# Tuning a helical minibinder against DarP

An arginine on one helix of the target was the landmark of this site, offering a binder both a positive charge and a long side chain to lean on. The target was the dual-action ribosomal maturation protein DarP from a gammaproteobacterium, and the binder was a 70-residue minibinder.

Target sequence: MDNTQPEHDEPEIKSRTQKKREAEALQAIGERLVGLSDKQLKQLNLPETLFDSIKQAQSIHAHGGKKRQLQYIGKLMRDENLDMDSITHLLAQIDTQASAENQAFKAIEQWRDRLVEEGNQAVSLLLEQYPQADVQQIRQLVRNANNKKNEKLAKKSKKAIFQLIKQLMTDNQE

Starting binder: SEEEMRRVDADYDREMGELLLRLQQLYKELPPAAAKSPEAGAEVKRQIAEVLRQFKEADERFQREMREAA

The two are predicted to dock like this:
Amino acid sequence: MDNTQPEHDEPEIKSRTQKKREAEALQAIGERLVGLSDKQLKQLNLPETLFDSIKQAQSIHAHGGKKRQLQYIGKLMRDENLDMDSITHLLAQIDTQASAENQAFKAIEQWRDRLVEEGNQAVSLLLEQYPQADVQQIRQLVRNANNKKNEKLAKKSKKAIFQLIKQLMTDNQE
Amino acid sequence: SEEEMRRVDADYDREMGELLLRLQQLYKELPPAAAKSPEAGAEVKRQIAEVLRQFKEADERFQREMREAA
């Protein structure tokens, strides 16, 4: 007496399409791996053949040769027993971190530009969000950034404002 | 005159610095005051609003005095 049902309750109407999509997803992941640093790649414990193929792809500058190498990497990824959960997890972490870094950089630039343009009004707004900011230091940097008679000091001061705001945002995340 | 404009600018700079330091202190006081009671938090918020009014008044006075000194 057999109580086991088949695992295929639905016909495989789209199985060819599913296989193509899976192969394309693996190739896309392989292309992402080519963009990683050696430190990131080593975290994945990739088979040596795949690791070496990724490193070769990184050194290929010709579009056609690189495309062929990427296709080969996709084949290796289908043929190897890879820990895809670890790979996709690392890629998701990288994407999340890159997006956060871009947002933080834009926020720092916006504060710097507001401080230089709006002066004390922007300092009052900064203090609402970062009450621990050094008011006297920021005000001096803003005055120096607006010093039209000393362009070297102004440029240096704008850089200092950027670094000060970056530090404020980092300390606030503790 | 240029001397008058420098004096007006120096007075404004000193006043704004004092107001910003008061504002900073009030912003530091707000979270613990709000944690103690809604009434304590509201008092700190009222003081912040007063400092911001003084801030605006000082800025408007500076603009007038700079025009007059020019």
């Amino acid at each position: 007496m057999d109580n086991t049902q088949p695992e295929h309750d639905e016909p495989e109407i789209k199985s060819r399409t599913q296989k193509k999509r899976e192969a394309e997803a693996l190739q896309a992941i392989g292309e992402r791996l080519v963009g990683l640093s050696d430190k990131q790649l080593k975290q994945l414990n990739l088979p040596e053949t795949l690791f070496d193929s990724i490193k070769q792809a990184q050194s290929i500058h010709a579009h056609g040769g690189k495309k062929r190498q990427l296709q080969y990497i996709g084949k290796l990824m289908r043929d190897e027993n890879l820990d895809m959960d670890s790979i996709t997890h690392l890629l998701a972490q990288i994407d999340t971190q890159a997006s956060a870094e871009n947002q933080a950089f834009k926020a720092i630039e916006q504060w710097r530009d507001r401080l230089v343009e709006e002066g004390n009004q922007a300092v009052s707004l900064l203090l609402e969000q970062y009450p621990q900011a050094d008011v006297q230091q920021i005000r001096q940097l803003v005055r120096n950034a607006n010093n039209k008679k000393n362009e070297k000091l102004a440029k240096k001061s704008k850089k200092a404002i950027f670094q000060l705001i970056k530090q404020l945002m980092t300390d606030n995340q503790e | 005159s240029e001397e008058e404009m420098r004096r007006v600018d120096a007075d404004y700079d000193r006043e704004m610095g004092e107001l910003l330091l008061r504002l900073q202190q009030l912003y530091k006081e707000l979270p613990p005051a709000a944690a103690k009671s809604p009434e304590a938090g509201a008092e700190v918020k009222r003081q912040i609003a007063e400092v911001l009014r003084q801030f605006k008044e000082a800025d408007e006075r500076f603009q007038r005095e700079m025009r007059e000194a020019a």

All structures and binding outcomes here were computed predictions, with nothing measured at the bench.

That arginine, R139, and nearby R143 began in salt bridges with the binder's D13. Further along the binder's first helix, L20, Q24 and Y27 met a target surface that included V123, L127, P131 and V135. From the second helix, binder F55 reached target N120, Q121 and S124. Each candidate was built on the best design up to that point, called the parent sequence.

## Candidate 1: L23Q and F55M

Once L to Q at position 23 and F to M at position 55 were made, the binder was predicted to grip DarP more tightly than the parent sequence did.

Binder L23 had simply rested against target S124. Glutamine hydrogen-bonded to that serine's side chain and backbone and also reached target L127, while M55 kept only a faint touch on S124. An amide suits a serine neighbour, but the gain could have come from either replacement. Both were carried forward.

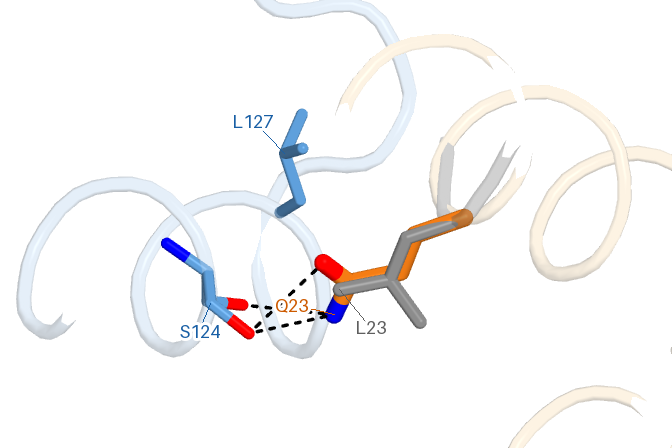
L to Q at position 23 beside target S124 and L127, with the old side chain gray, the new one orange and target residues blue. The close-ups each come from a single predicted structure, whose polar contacts are dashed; only those that persist from model to model count as bonds in the text.

## Candidate 2: Y27D and D59M

Carrying Y to D at position 27 and D to M at position 59, the modelled complex appeared far less stable than the parent's.

Binder Y27 had covered target L127, E128 and P131, whereas D59, on the second helix, only grazed target Q121. The candidate had no reliable bound arrangement. Trading a broad ring for a short acid beside a glutamate was the likelier cause, though it was not tested alone. Neither replacement was kept.

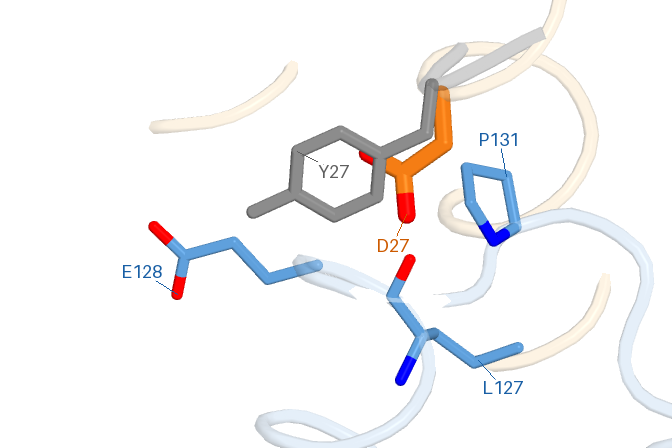
Y to D at position 27, laid onto the earlier design's pose, with target L127, E128 and P131.

## Candidate 3: Y12R and L21N

For the candidate with Y to R at position 12 and L to N at position 21, predicted affinity was lower than for the parent sequence.

Binder Y12 had hydrogen-bonded to target N120, but arginine found no lasting partner. L21 had sat against target V135, and the more polar asparagine merely brushed V135 and Q136. Either loss could have mattered, and the parent stayed.

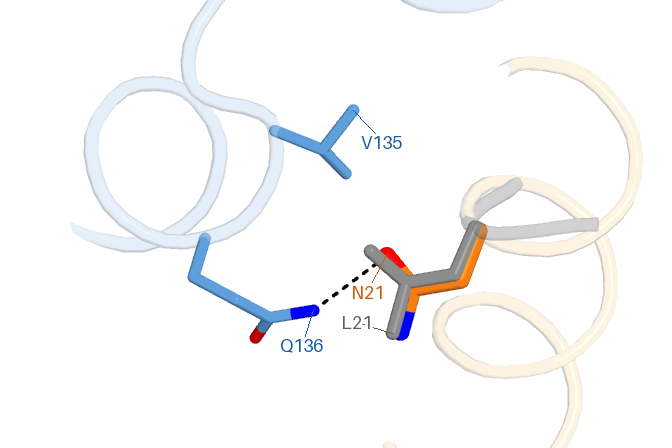
L to N at position 21, with target V135 and Q136.

## Candidate 4: K28W and M55T

When K to W at position 28 and M to T at position 55 were introduced, the predicted complex was much weaker.

Binder K28 had leaned on P131 in a target loop, and M55 lay at the fringe near target S124. No convincing docked structure emerged. Tryptophan may have crowded the loop, or threonine, a poor helix former, may have unsettled the second helix. Both were dropped.

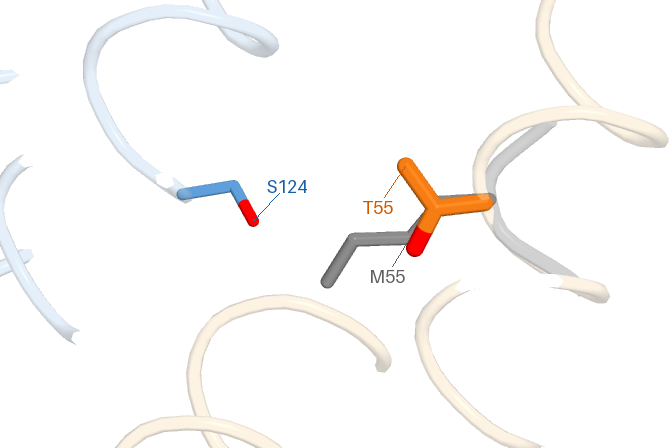
M to T at position 55, laid onto the earlier design's pose, with target S124.

## Candidate 5: Q23L and P38E

With Q to L at position 23 and P to E at position 38, the binder was expected to hold DarP more tightly than the parent sequence did.

The contacts did not explain this. Restoring leucine gave up the hydrogen bonds to target S124 and left simple packing there, while binder L20 lost touch with target L127. Position 38, on the second helix, had no persistent target contact before or after. Glutamate might have helped the binder's own fold, but its effect was not isolated. This became the parent sequence, so the glutamine's hydrogen bonds were evidently dispensable.

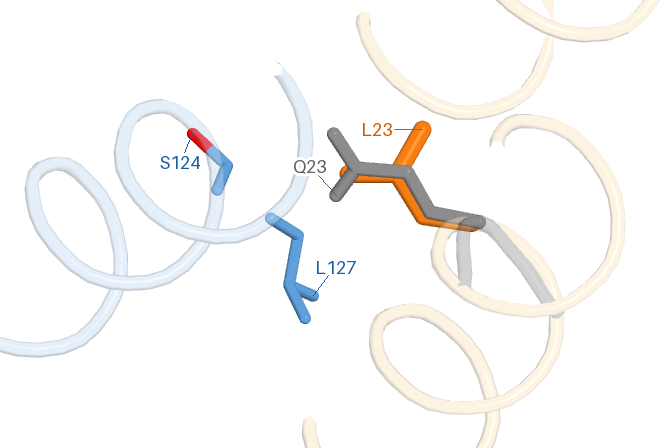
Q to L at position 23, with target S124 and L127.

## Candidate 6: L23Y and M55L

With L to Y at position 23 and M to L at position 55, the complex looked far less stable in the model than the parent's.

Both binder residues had packed against target S124, and the candidate could not be placed with confidence. A large ring beside a branched leucine may have overfilled their shared space. The pair was discarded.

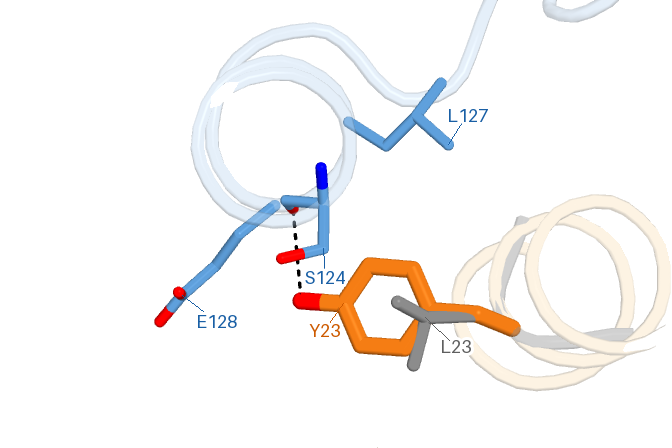
L to Y at position 23, with target S124, L127 and E128.

## Candidate 7: E2A and L20Y

The candidate carrying E to A at position 2 and L to Y at position 20 had much lower predicted affinity than the parent sequence.

Binder E2 had no regular contact with DarP, but L20 sat centrally among target N120, V123, S124, V135 and R139. The binding mode became uncertain, most plausibly because tyrosine did not fit a hollow that suited leucine. The parent was retained.

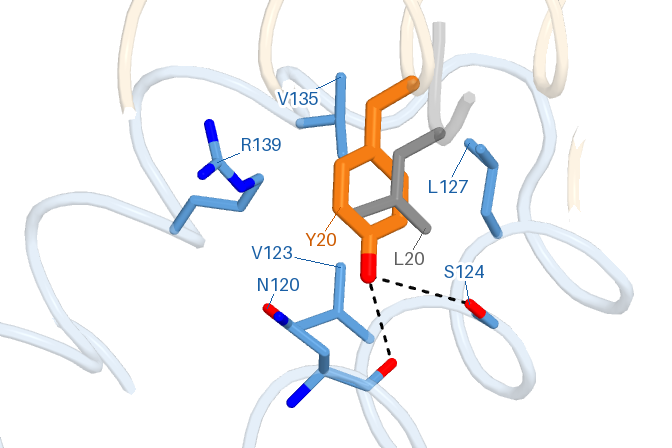
L to Y at position 20, with target N120, V123, S124, L127, V135 and R139.

## Candidate 8: L20F and K28D

When L to F at position 20 and K to D at position 28 went in, the computed complex was far weaker.

Again there was no dependable pose. Phenylalanine kept the central position hydrophobic but added rigid bulk, and aspartate removed the long lysine chain that had lain on target P131. Either could have been responsible, and neither was kept.

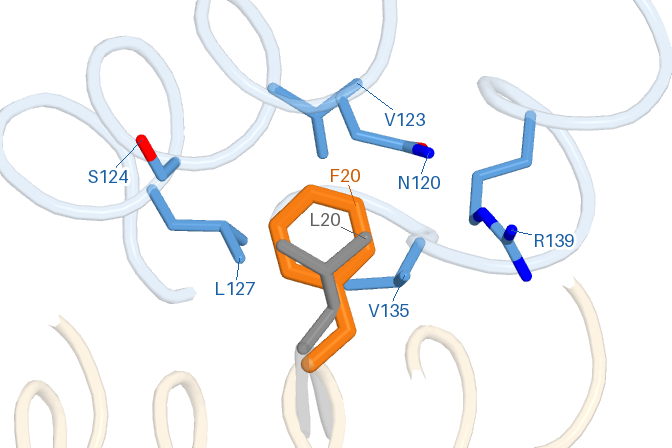
L to F at position 20, laid onto the earlier design's pose, with target N120, V123, S124, L127, V135 and R139.

## Candidate 9: Y12N and L20A

After Y to N at position 12 and L to A at position 20, the binder's predicted grip was much looser than the parent's.

The model could not settle on a complex. Alanine would probably have left the hollow by target V123 unfilled, and asparagine may have been too short to reach target N120 as Y12 had. The parent sequence stood.

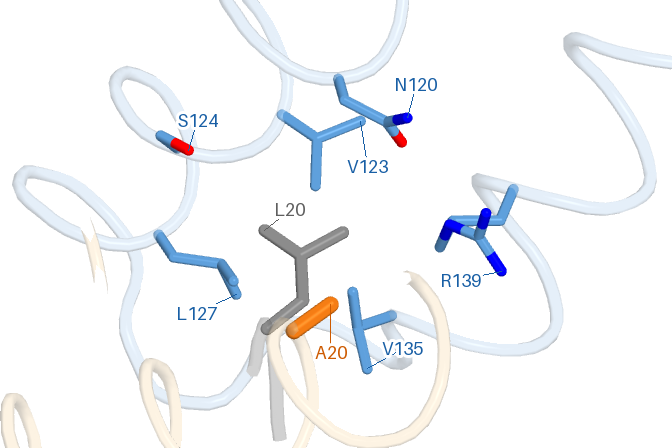
L to A at position 20, with target N120, V123, S124, L127, V135 and R139.

## Candidate 10: D13N and L20G

Carrying D to N at position 13 and L to G at position 20, the modelled complex appeared much less stable than the parent's.

No trustworthy placement was found. Asparagine removed the charge that had paired with target R139 and R143, while glycine deleted the central side chain and likely loosened the helix. With both changed, the value of the salt bridges could not be judged. Both replacements were set aside.

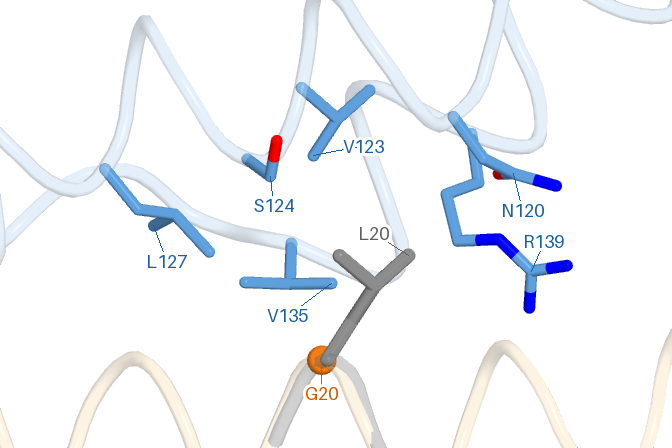
L to G at position 20, laid onto the earlier design's pose, with target N120, V123, S124, L127, V135 and R139.

## Candidate 11: L20V and Y27G

For L to V at position 20 together with Y to G at position 27, predicted affinity fell far below that of the parent sequence.

Valine shortened the side chain facing target V123, and glycine removed the ring covering target L127, E128 and P131. Both are also less comfortable in a helix than what they replaced, so lost packing and lost rigidity could each explain why no clear pose formed. Neither was carried forward.

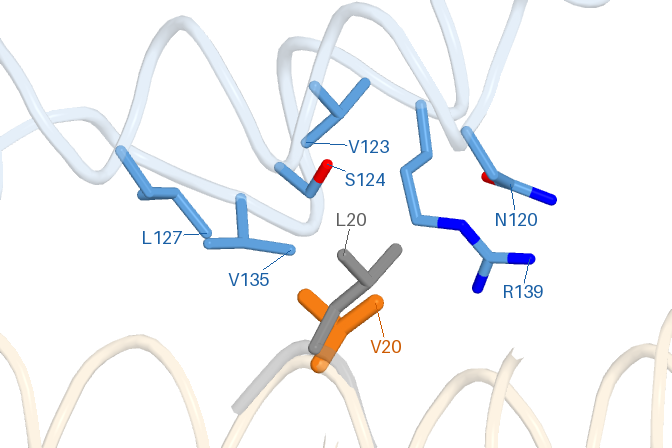
L to V at position 20, laid onto the earlier design's pose, with target N120, V123, S124, L127, V135 and R139.

## Candidate 12: Q24F

When Q to F at position 24 was introduced alone, the predicted complex was far weaker.

Binder Q24 had packed against target L127 and V135 while hydrogen-bonding to the loop backbone at P131 and A133. With phenylalanine, the model lost confidence in the docking. A ring cannot make those bonds and needs more room, so despite its hydrophobic neighbours this position seemed to want a slim chain with a polar tip. Glutamine stayed.

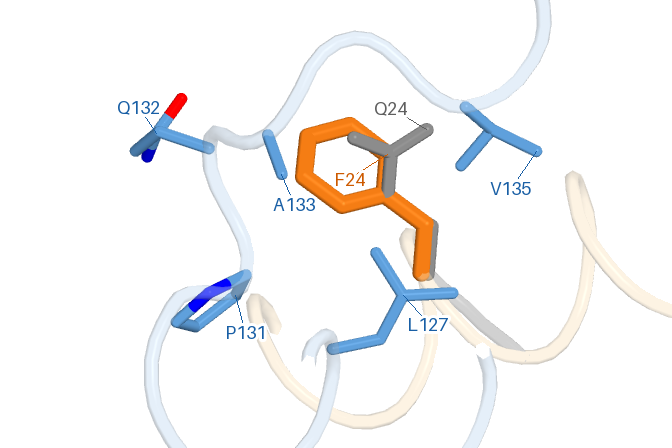
Q to F at position 24, laid onto the earlier design's pose, with target L127, P131, Q132, A133 and V135.

## Candidate 13: D13W

Once D to W at position 13 was made, the binder was predicted to grip DarP more tightly than the parent sequence did.

The aspartate's salt bridges to target R139 and R143 gave way to tryptophan packing against both arginines, with a backbone hydrogen bond to R139. Exposed salt bridges often gain little because water competes for the charges. An indole can cover arginine's carbon chain and interact with its flat, charged head, which plausibly explained the gain. This single replacement gave the new parent sequence.

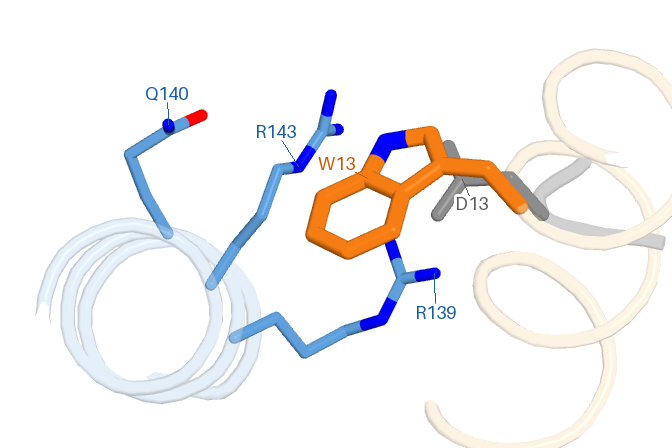
D to W at position 13, with target R139, Q140 and R143.

## Candidate 14: L20R and Y27R

With L to R at position 20 and Y to R at position 27, the complex appeared far less stable in the model than the parent's.

In this parent, binder L20 contacted target N120, V123, S124 and R139, and Y27 lay on L127 and E128. The candidate had no credible bound structure. R27 might in principle have paired with E128, but R20 would have buried a positive charge near R139. Both were rejected.

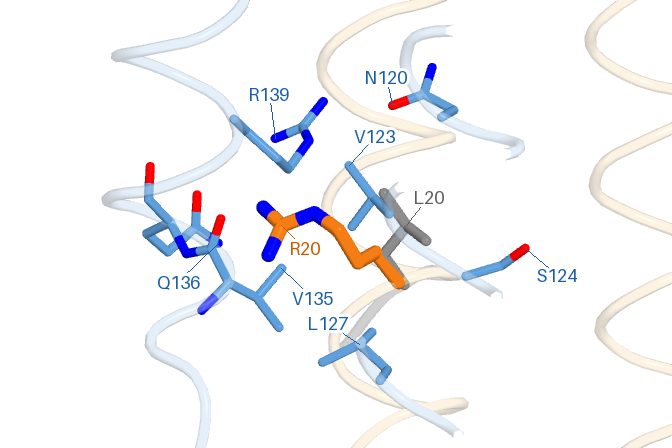
L to R at position 20, laid onto the earlier design's pose, with target residues including V123, L127, V135 and R139.

## Candidate 15: L20Q and Y27I

The candidate with L to Q at position 20 and Y to I at position 27 had far lower predicted affinity than the parent sequence.

Its position on DarP was unresolved. Glutamine was near leucine in size but brought a polar group toward target V123, and isoleucine lacked tyrosine's flat face for L127 and E128. The two effects could not be separated, and the parent remained.

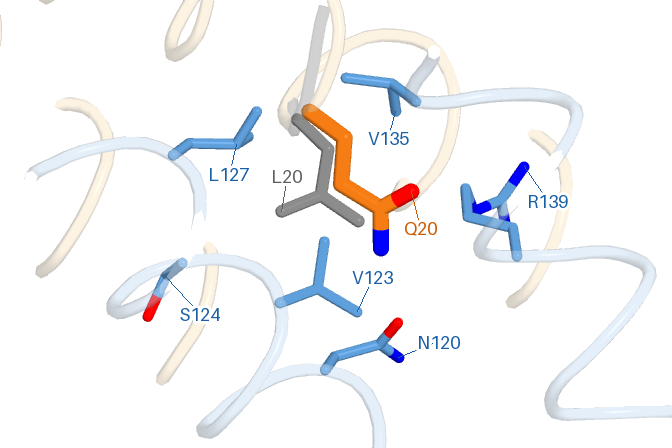
L to Q at position 20, laid onto the earlier design's pose, with target N120, V123, S124, L127, V135 and R139.

## The resulting design

Candidate 13 was the best overall, with a confidently modelled interface and far better predicted binding than the start. Its net replacements were D to W at position 13, P to E at position 38 and F to M at position 55.

Final binder: SEEEMRRVDADYWREMGELLLRLQQLYKELPPAAAKSEEAGAEVKRQIAEVLRQMKEADERFQREMREAA

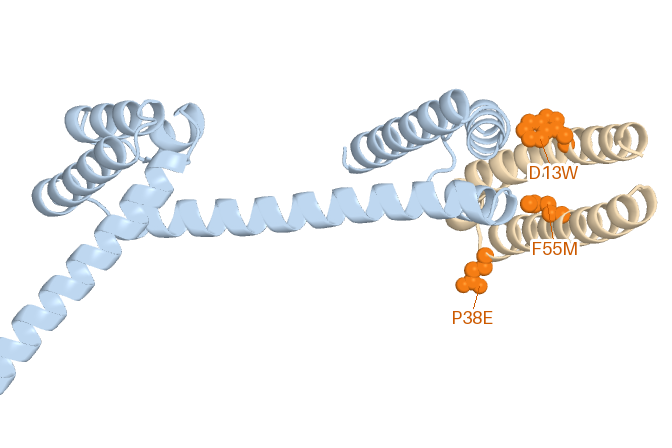
The whole final complex, with the target pale blue, the binder pale orange and side chains that differ from the start as orange spheres.

## What DarP wanted from a binder

The predictions favored an interface carried by the binder's first helix. The clearest evidence came from single replacements: tryptophan was preferred over aspartate at position 13, against target R139 and R143, and glutamine over phenylalanine at position 24, where it bonded to the backbone of P131 and A133.

They also favored leucine at position 20, beside target V123, and tyrosine at position 27, over L127 and E128. Every candidate altering either fared far worse, although each carried a second replacement. Supporting contacts came from binder Y12 and M16 on target N120, L21 on V135, L23 on S124, and K28 on P131 and Q132. Binder E38 and M55 arrived in paired changes, so their individual value remained unknown.

On these predictions, the things to avoid were larger, smaller or polar side chains at position 20, loss of the ring at 27, and an aromatic ring at 24 or possibly 23.